# Designing a minibinder against a DUF2764 domain-containing protein

Target, a DUF2764 domain-containing protein: MAENAYYTLLTSLPHIDSLFDSKITPISRLQLDRRLSMLNQEDKETLIKVEQLMHWSHLGDDVDEAALIKLAARLHAELPSQTLRDLVNWRLDMRTVMAALRRKMQGKQAPGDPQWSYGTRYAYIRRNWSNPTLGLQHAFPWIPQAIDCLNKQDYLILEKTLLEAVWRRLDDAGRQHSFDFEAVVIYVLRWNLVARWTTYDGEQALERFNELTDLALGEFVNQLPGA

Starting minibinder: MSERERARRAVERILRELNANNEKVLEGENLEEFAKEFAKRFREAAEEGGVSAKEFLELAIEEAEELVERYEGEDEIFARAFESLLEKLRKLR

Folding the sequences together gives this model.
Amino acid sequence: MAENAYYTLLTSLPHIDSLFDSKITPISRLQLDRRLSMLNQEDKETLIKVEQLMHWSHLGDDVDEAALIKLAARLHAELPSQTLRDLVNWRLDMRTVMAALRRKMQGKQAPGDPQWSYGTRYAYIRRNWSNPTLGLQHAFPWIPQAIDCLNKQDYLILEKTLLEAVWRRLDDAGRQHSFDFEAVVIYVLRWNLVARWTTYDGEQALERFNELTDLALGEFVNQLPGA
Amino acid sequence: MSERERARRAVERILRELNANNEKVLEGENLEEFAKEFAKRFREAAEEGGVSAKEFLELAIEEAEELVERYEGEDEIFARAFESLLEKLRKLR
Repeated sequence: MAENAYYTLLTSLPHIDSLFDSKITPISRLQLDRRLSMLNQEDKETLIKVEQLMHWSHLGDDVDEAALIKLAARLHAELPSQTLRDLVNWRLDMRTVMAALRRKMQGKQAPGDPQWSYGTRYAYIRRNWSNPTLGLQHAFPWIPQAIDCLNKQDYLILEKTLLEAVWRRLDDAGRQHSFDFEAVVIYVLRWNLVARWTTYDGEQALERFNELTDLALGEFVNQLPGA
Repeated sequence: MSERERARRAVERILRELNANNEKVLEGENLEEFAKEFAKRFREAAEEGGVSAKEFLELAIEEAEELVERYEGEDEIFARAFESLLEKLRKLR
């Protein structure tokens, strides 16, 4: 009964053809939010939960890791759509994989308790820690490329690889949905990816970040014992 | 203890303001602008905190570790930026 519920909303939005060929978002966030006012209240609340779960860095303020995991679990369980629950779970497992790969590269051992990430594959990753790809390269085909990028310190290429993986996963999810609420959510998530890419400044910005933090710490060093 | 708690809150405030401004990156701000604000606020908080430089350093390390964990798998450029900061802080120990 919810099929085509948002035909007018979605036909009012410009197509998003490509992630990496865009120079600007096709509409501003303000313009997008005005179109999203057509969502009923329940759907607006669900969209907020999905956006929070898809952006771990913005999930919850001033909470420790254990509280953050509990919050994620609650919000995930509240999602009414199987498509959205599966998409969010996939995204959170992707995050857990990247966190694991970084820890393995640092020489850290398999994680114990307490749990440091949320996702259905957390225990599997712990058990398969000795496997270079965590046994997950079929579920996450980007893992070998991510490992190569981490080893070569190609962080821009790494970010592009991960954004492309999310883009493709959104495309897969979208094949089941036309003009319904899930199609609106997938549009918004695609818009968010384009927005991230078009604001991206790459290795130049990272180099500048390092220069500025070196300067800030240089003055601080004079206050340390043994300086 | 209240001086250590004030310093911890000052470091936390700075790093959380940087985290809270992450959406500005999505809205057209770049990592360089983020770093300029970080450098300014880090220095100000170190002077404001009322604890020894050594204690401030340890608190900064703890918060930087949290930021790396928040951005792993989320934004690998930010994760690397804060990881690089963490490495610098650890060298000062």

All structures and binding outcomes here are computational predictions, and none comes from an assay.

## Helix 5 and the loop leading into it

Problem: Does predicted binding survive the binder substitution Arg80 to Ile intact?

Solution: Yes, it is about the same. In binder helix 5, Arg80 lies against target Tyr155 and Leu206, while Ile reaches only Tyr155. Neither the positive charge nor the Leu206 contact appears essential. The starting design remains the current lead.

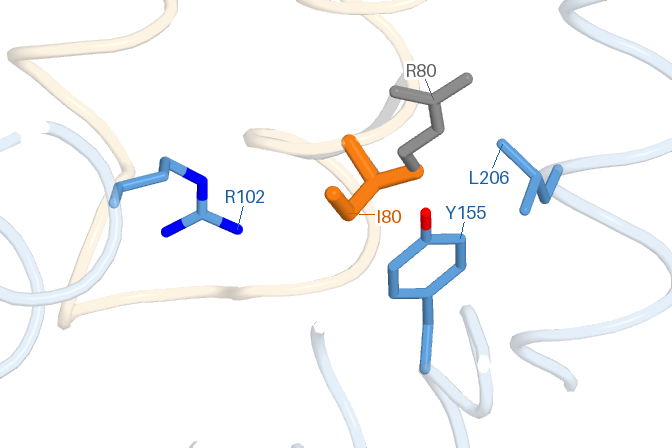
Binder Arg80 to Ile, with the old side chain in gray, the new one in orange, and target Arg102, Tyr155 and Leu206 in blue. The close-ups each come from a single predicted structure, whose polar contacts are dashed; only those that persist from model to model count as bonds in the text.

Problem: The Glu72 to Asp mutant and the current lead are predicted to bind about equally. True or false?

Solution: False; the mutant is predicted to bind far worse and is dropped. From the binder loop before helix 5, Glu72 rests against target Ala99 and Arg102 and forms a salt bridge with Arg103. With Asp, the binder cannot be placed reliably. Asp keeps the charge but is one carbon shorter, which suggests that reach matters.

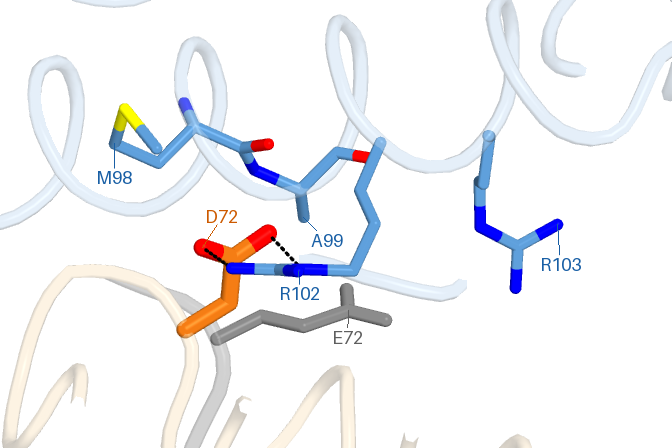
Binder Glu72 to Asp, with target Met98, Ala99, Arg102 and Arg103.

Problem: Suppose someone changes binder Glu76 to Asp. Would that be an upgrade for predicted binding?

Solution: No, a downgrade, so Glu stays. Glu76, at the start of helix 5, pairs with target Arg102, touches Leu158 and Leu162, and makes a backbone hydrogen bond to Glu159. The mutant's position on the target is uncertain, but a shorter acid may struggle to reach Arg102.

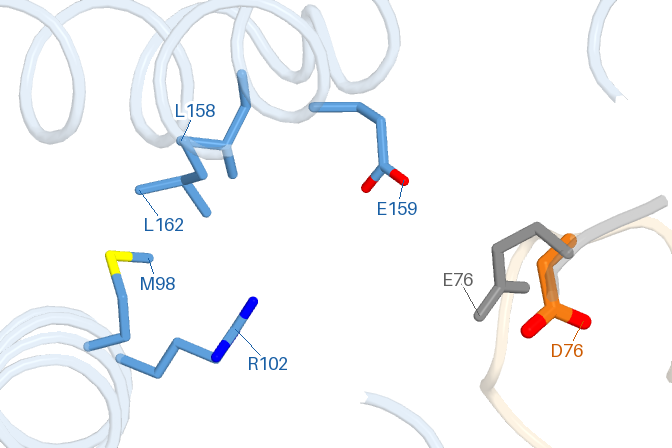
Binder Glu76 to Asp, with target Met98, Arg102, Leu158, Glu159 and Leu162.

Problem: Does modelled binding survive binder Glu72 to Lys intact?

Solution: No, it weakens greatly, and the current lead stands. No dependable binding arrangement emerges. Where Glu offers a negative charge to target Arg103, Lys would bring a positive one, probably repelling both that residue and neighboring Arg102.

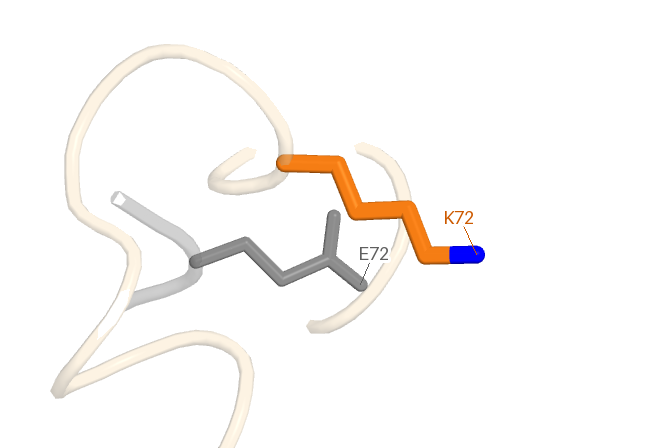
Close-up of binder Glu72 to Lys.

Problem: The Phe78 to Arg mutant and the current lead are expected to bind about equally. True or false?

Solution: False; the mutant is expected to bind better and becomes the current lead. Phe78, in binder helix 5, has no consistent target contact, and Arg only grazes target Tyr200.

Elsewhere, binder Leu18 gains contact with target Phe209 and Leu212, and binder Leu31 trades target Phe209 for Leu215. Binder Ala35 and Ala46 lose target Leu212 and Phe220, respectively. The benefit may come from a shift in how the binder sits, since Arg78's own contact explains little.

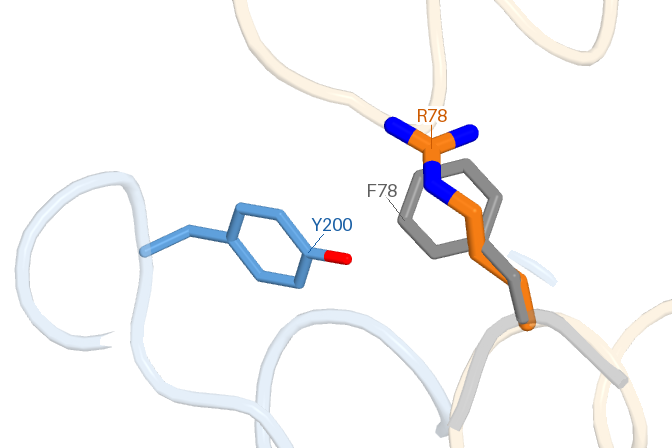
Binder Phe78 to Arg, with target Tyr200.

Problem: Suppose someone changes binder Glu74 to Lys. Would that be an upgrade for computed binding?

Solution: No, a large downgrade, and it is discarded. In the binder's loop, Glu74 nestles against target His55, Trp56 and Ser57, hydrogen bonding to Trp56 and Ser57 and, through its backbone, to Arg196. Lys leaves the binder without a convincing placement. A long, positive side chain plausibly suits the neighborhood of target Arg91 and Arg196 poorly.

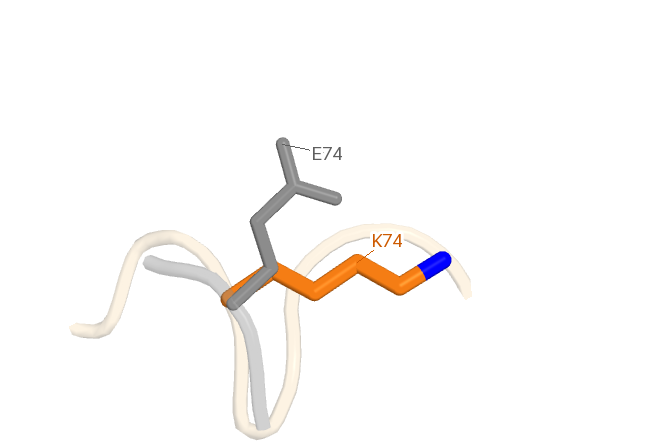
Close-up of binder Glu74 to Lys.

Problem: Does predicted binding survive binder Glu76 to Lys intact?

Solution: No, it weakens sharply, so Glu stays. The substitution removes the acid that pairs with target Arg102, and the complex becomes uncertain. Turning attraction into repulsion would explain why this costs more than Asp does at the same position.

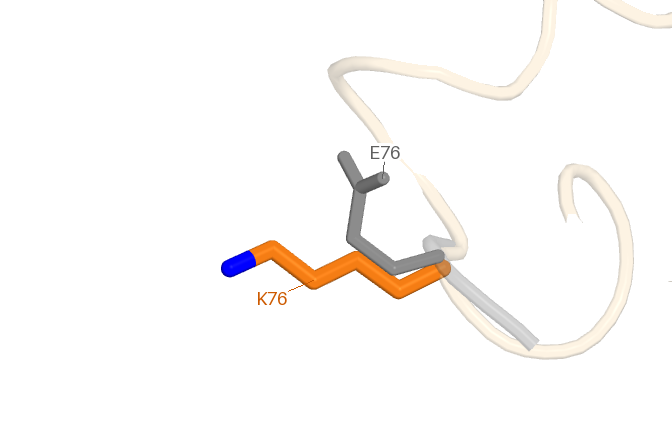
Close-up of binder Glu76 to Lys.

Problem: The Lys88 to Ser mutant matches the current lead in predicted binding. True or false?

Solution: False; it is predicted to bind worse and is set aside. Farther along binder helix 5, Lys88 forms a salt bridge with target Asp214, hydrogen bonds to Thr213 and the Asn210 backbone, and leans on Leu217. Ser manages only a hydrogen bond to Asp214. A new contact between binder Glu23 and target Tyr200 apparently cannot make up for the lost length and charge.

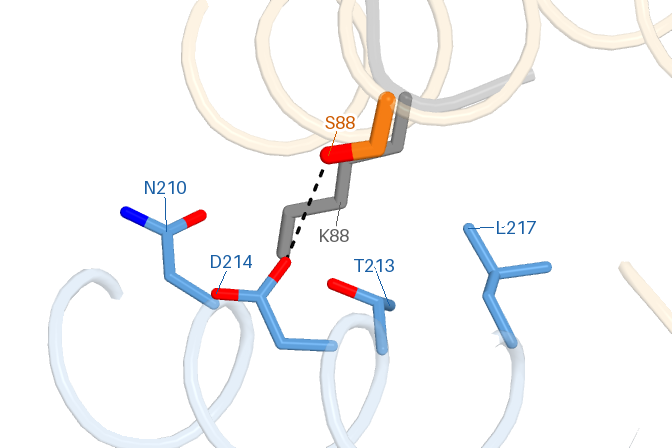
Binder Lys88 to Ser, with target Asn210, Thr213, Asp214 and Leu217.

Problem: Suppose someone changes binder Glu76 to Ser. Would that be an upgrade for modelled binding?

Solution: No, a downgrade, and the current lead is unchanged. Ser still touches target Leu158 and Glu159 and adds a side-chain hydrogen bond to Glu159, but gives up Leu162 and the Arg102 salt bridge. Binder Glu72 also loses its bridge to target Arg103. Together, the Asp, Lys and Ser mutants suggest that position 76 needs both length and negative charge.

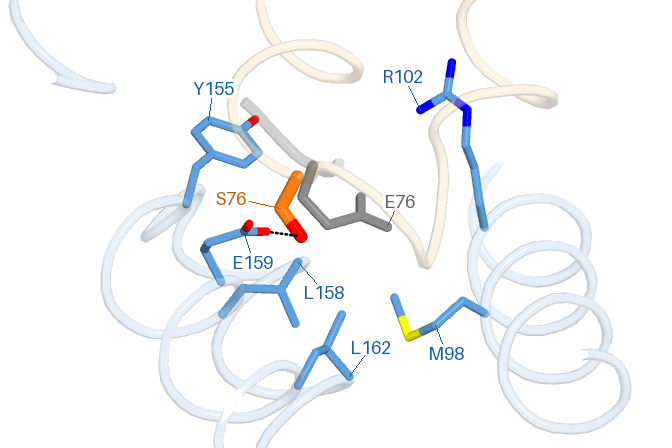
Binder Glu76 to Ser, with target Met98, Arg102, Tyr155, Leu158, Glu159 and Leu162.

## Helix 3 and the region around the acidic loop

Problem: Does computed binding survive binder Phe38 to Met intact?

Solution: Yes, essentially intact, though the substitution is not adopted. Phe38 in helix 3 sits against target Ala216, which Met only brushes. That small contact seems not to require an aromatic ring.

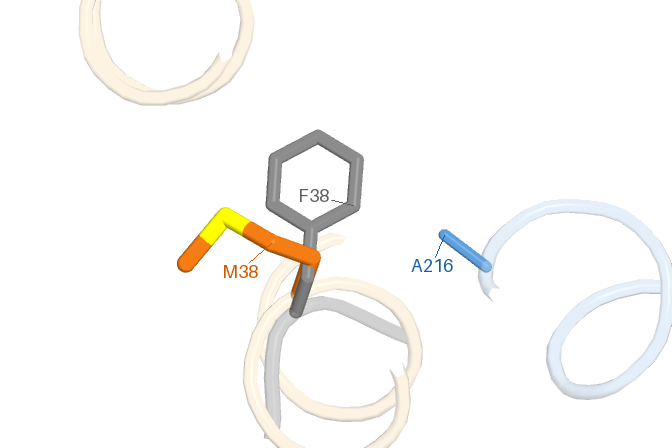
Binder Phe38 to Met, with target Ala216.

Problem: With binder Arg78 now present, the Glu72 to Lys mutant and the current lead are predicted to bind about equally. True or false?

Solution: False; the mutant is again predicted to bind far worse and is dropped. In the current lead, Glu72 still contacts target Ala99 and Arg102 and pairs with Arg103, whereas Lys yields no trustworthy placement. Arg78 does not appear to offset the charge reversal.

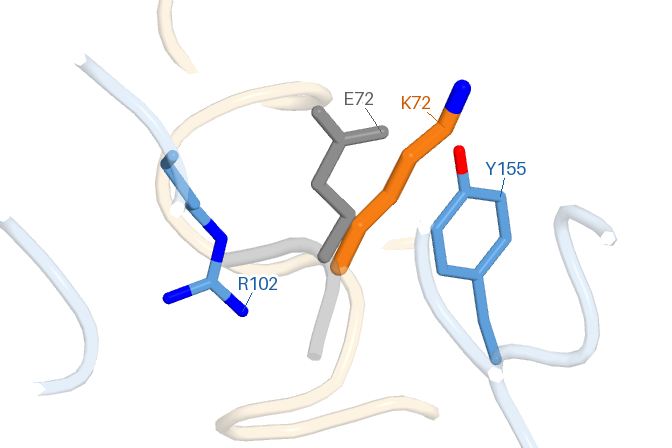
Binder Glu72 to Lys, with target Arg102 and Tyr155.

Problem: Suppose someone changes binder Asp75 to Val. Would that be an upgrade for predicted binding?

Solution: No, a severe downgrade, so Asp stays. This loop residue forms a salt bridge with target Arg196, although it also lies near the like-charged Glu159. With Val, the binder's position is poorly defined. The salt bridge, or Asp's ease in forming turns, probably outweighs any repulsion.

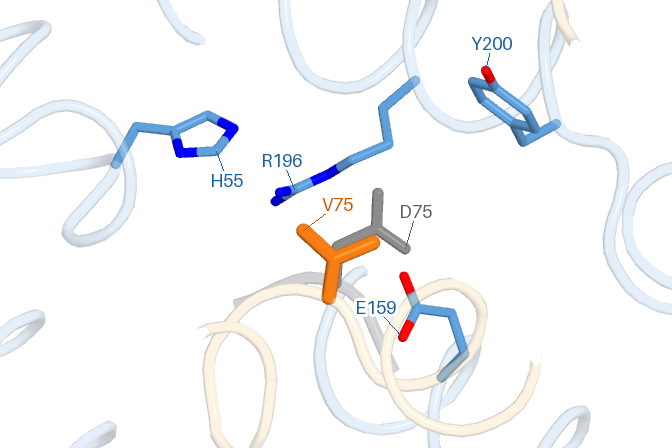
Binder Asp75 to Val, with target His55, Glu159, Arg196 and Tyr200.

Problem: Does modelled binding survive binder Glu74 to Gly intact?

Solution: Yes, it is about level, and the current lead stays. Gly gives up the contacts with target His55, Trp56 and Ser57 but keeps the backbone hydrogen bond to Arg196. Meanwhile, binder Glu72 gains a salt bridge to target Arg102, and binder Leu31 loses target Leu215. The Glu74 side chain thus looks dispensable, and the penalty for Lys here probably comes from the charge or bulk that Lys introduces.

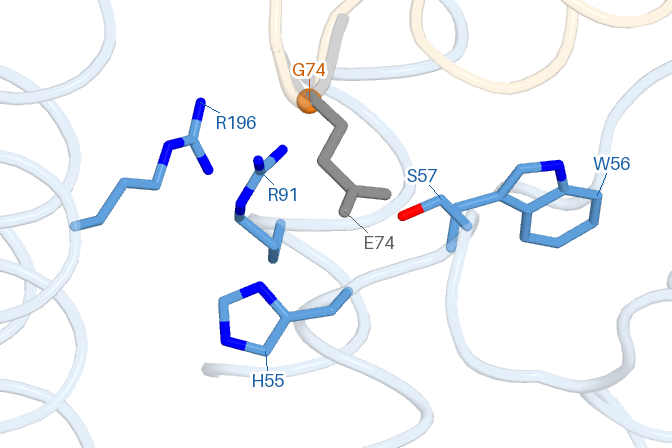
Binder Glu74 to Gly, with target His55, Trp56, Ser57, Arg91 and Arg196.

Problem: The Arg70 to Tyr mutant and the current lead are expected to bind about equally. True or false?

Solution: False; the mutant is expected to bind far worse and is discarded. Near the end of binder helix 4, Arg70 lies against target Ser57 and hydrogen bonds to the backbone of Ser57 and Gly60. No reliable complex emerges with Tyr. Its rigid ring presumably cannot imitate the flexible way Arg offers hydrogen bonds to backbone carbonyls.

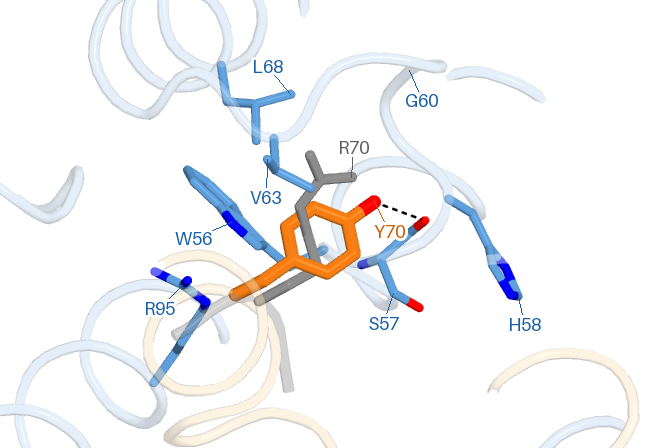
Binder Arg70 to Tyr, with target Trp56, Ser57, His58, Gly60, Val63, Leu68 and Arg95.

## The hydrophobic face and its surroundings

Problem: Suppose someone changes binder Leu85 to Ser. Would that be an upgrade for computed binding?

Solution: No, a large downgrade, so Leu stays. From helix 5, Leu85 presses against target Phe209 and Thr213, whereas Ser merely skims Thr213 and Leu217. Binder Leu18 and Phe82 also lose target Phe209, and binder Ile77 loses target Gly202. New polar links, from binder Arg16 to target Ser57 and binder Glu74 to target Arg196, do not compensate. A small polar residue likely loosens the surrounding hydrophobic patch.

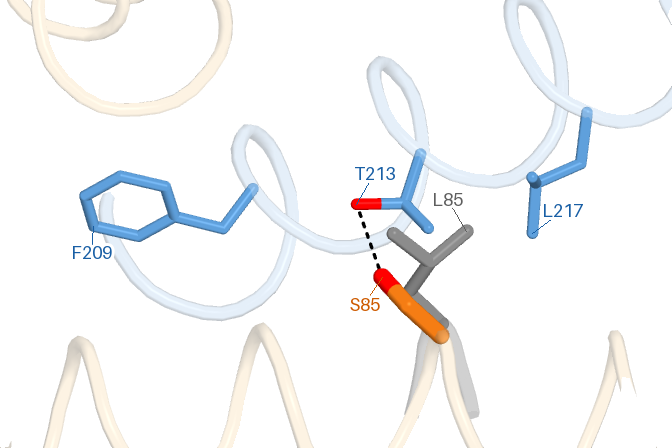
Binder Leu85 to Ser, with target Phe209, Thr213 and Leu217.

Problem: Does predicted binding survive binder Phe42 to Met intact?

Solution: Yes, and it improves, making this mutant the current lead. In helix 3, Phe42 contacts target Phe220, while Met reaches Ala216 as well. Binder Leu57 also comes against target Phe220. The flexible Met chain may fit this nonpolar surface more snugly than a ring does.

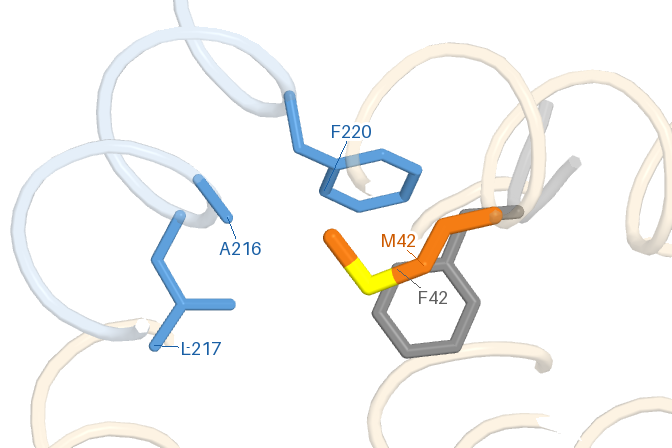
Binder Phe42 to Met, with target Ala216, Leu217 and Phe220.

Problem: The Val68 to Ile mutant matches the current lead in modelled binding. True or false?

Solution: False; it is modelled to bind better and becomes the current lead. Neither side chain at this helix 4 position contacts the target consistently. Elsewhere, binder Arg70 gains a hydrogen bond to the backbone of target Gly60, and binder Glu76 and Ile77 gain contact with target Glu159 and Leu206, respectively. Binder Glu74 no longer rests against target Trp56. Fuller packing within the binder might be responsible, but the contacts do not establish a cause.

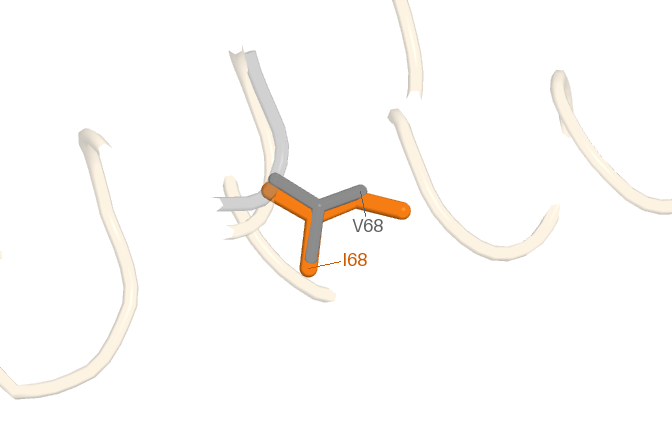
Close-up of binder Val68 to Ile.

Problem: Suppose someone changes binder Ala20 to Asp. Would that be an upgrade for predicted binding?

Solution: No, a downgrade, so Ala stays. In the loop after helix 1, Ala20 touches target Phe209. Asp makes no lasting contact, and neighboring binder Asn21 loses target Tyr200. The likely reason is that a carboxylate prefers water to a nonpolar ring.

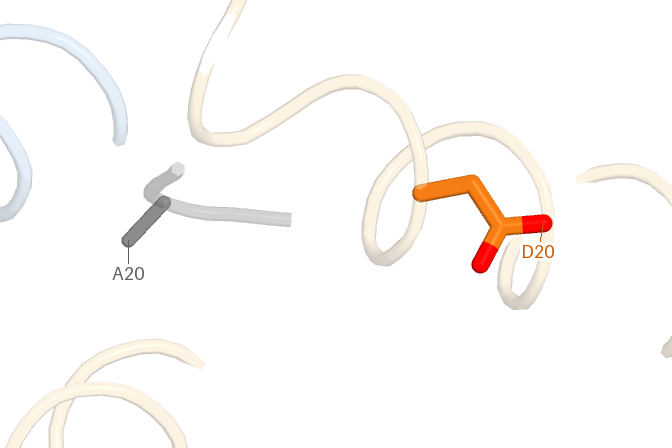
Close-up of binder Ala20 to Asp.

## The whole interface

The best design carries Phe78 to Arg, Phe42 to Met and Val68 to Ile. It is predicted to bind far better than the starting design, with a confidently modelled interface.

Final minibinder: MSERERARRAVERILRELNANNEKVLEGENLEEFAKEFAKRMREAAEEGGVSAKEFLELAIEEAEELIERYEGEDEIRARAFESLLEKLRKLR

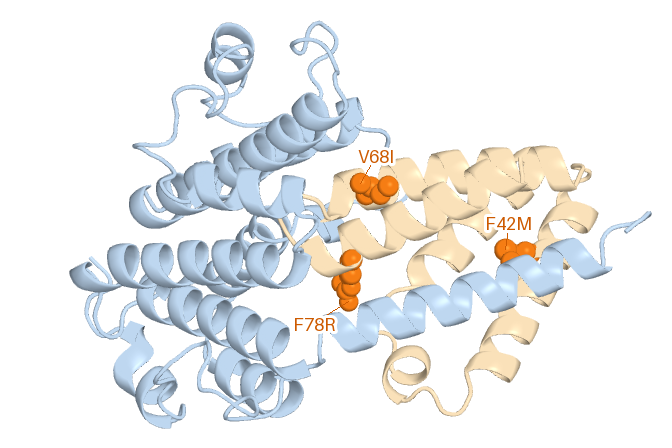
The final complex, with the target in pale blue, the binder in pale orange, and side chains that differ from the start as orange spheres.

The predictions favor a binder that meets the target's arginines with acids: full-length Glu at binder positions 72 and 76 for target Arg103 and Arg102, and Asp at binder position 75 for target Arg196. They also favor binder Arg70 against the target backbone near Gly60, and binder Lys88 reaching target Asp214.

Along the target helix from Phe209 to Phe220, they favor nonpolar binder side chains, namely Ala at 20, Leu at 85 and Met over Phe at 42. Binder Arg78 and Ile68 seem to help indirectly, while positions 38, 74 and 80 tolerate Met, Gly and Ile, respectively.

The predictions argue against shortening binder Glu72, Glu76 or Lys88, placing Lys at 72, 74 or 76, and replacing Arg70 with Tyr or Asp75 with Val. They likewise disfavor polar or charged replacements for the side chains that cover target Phe209.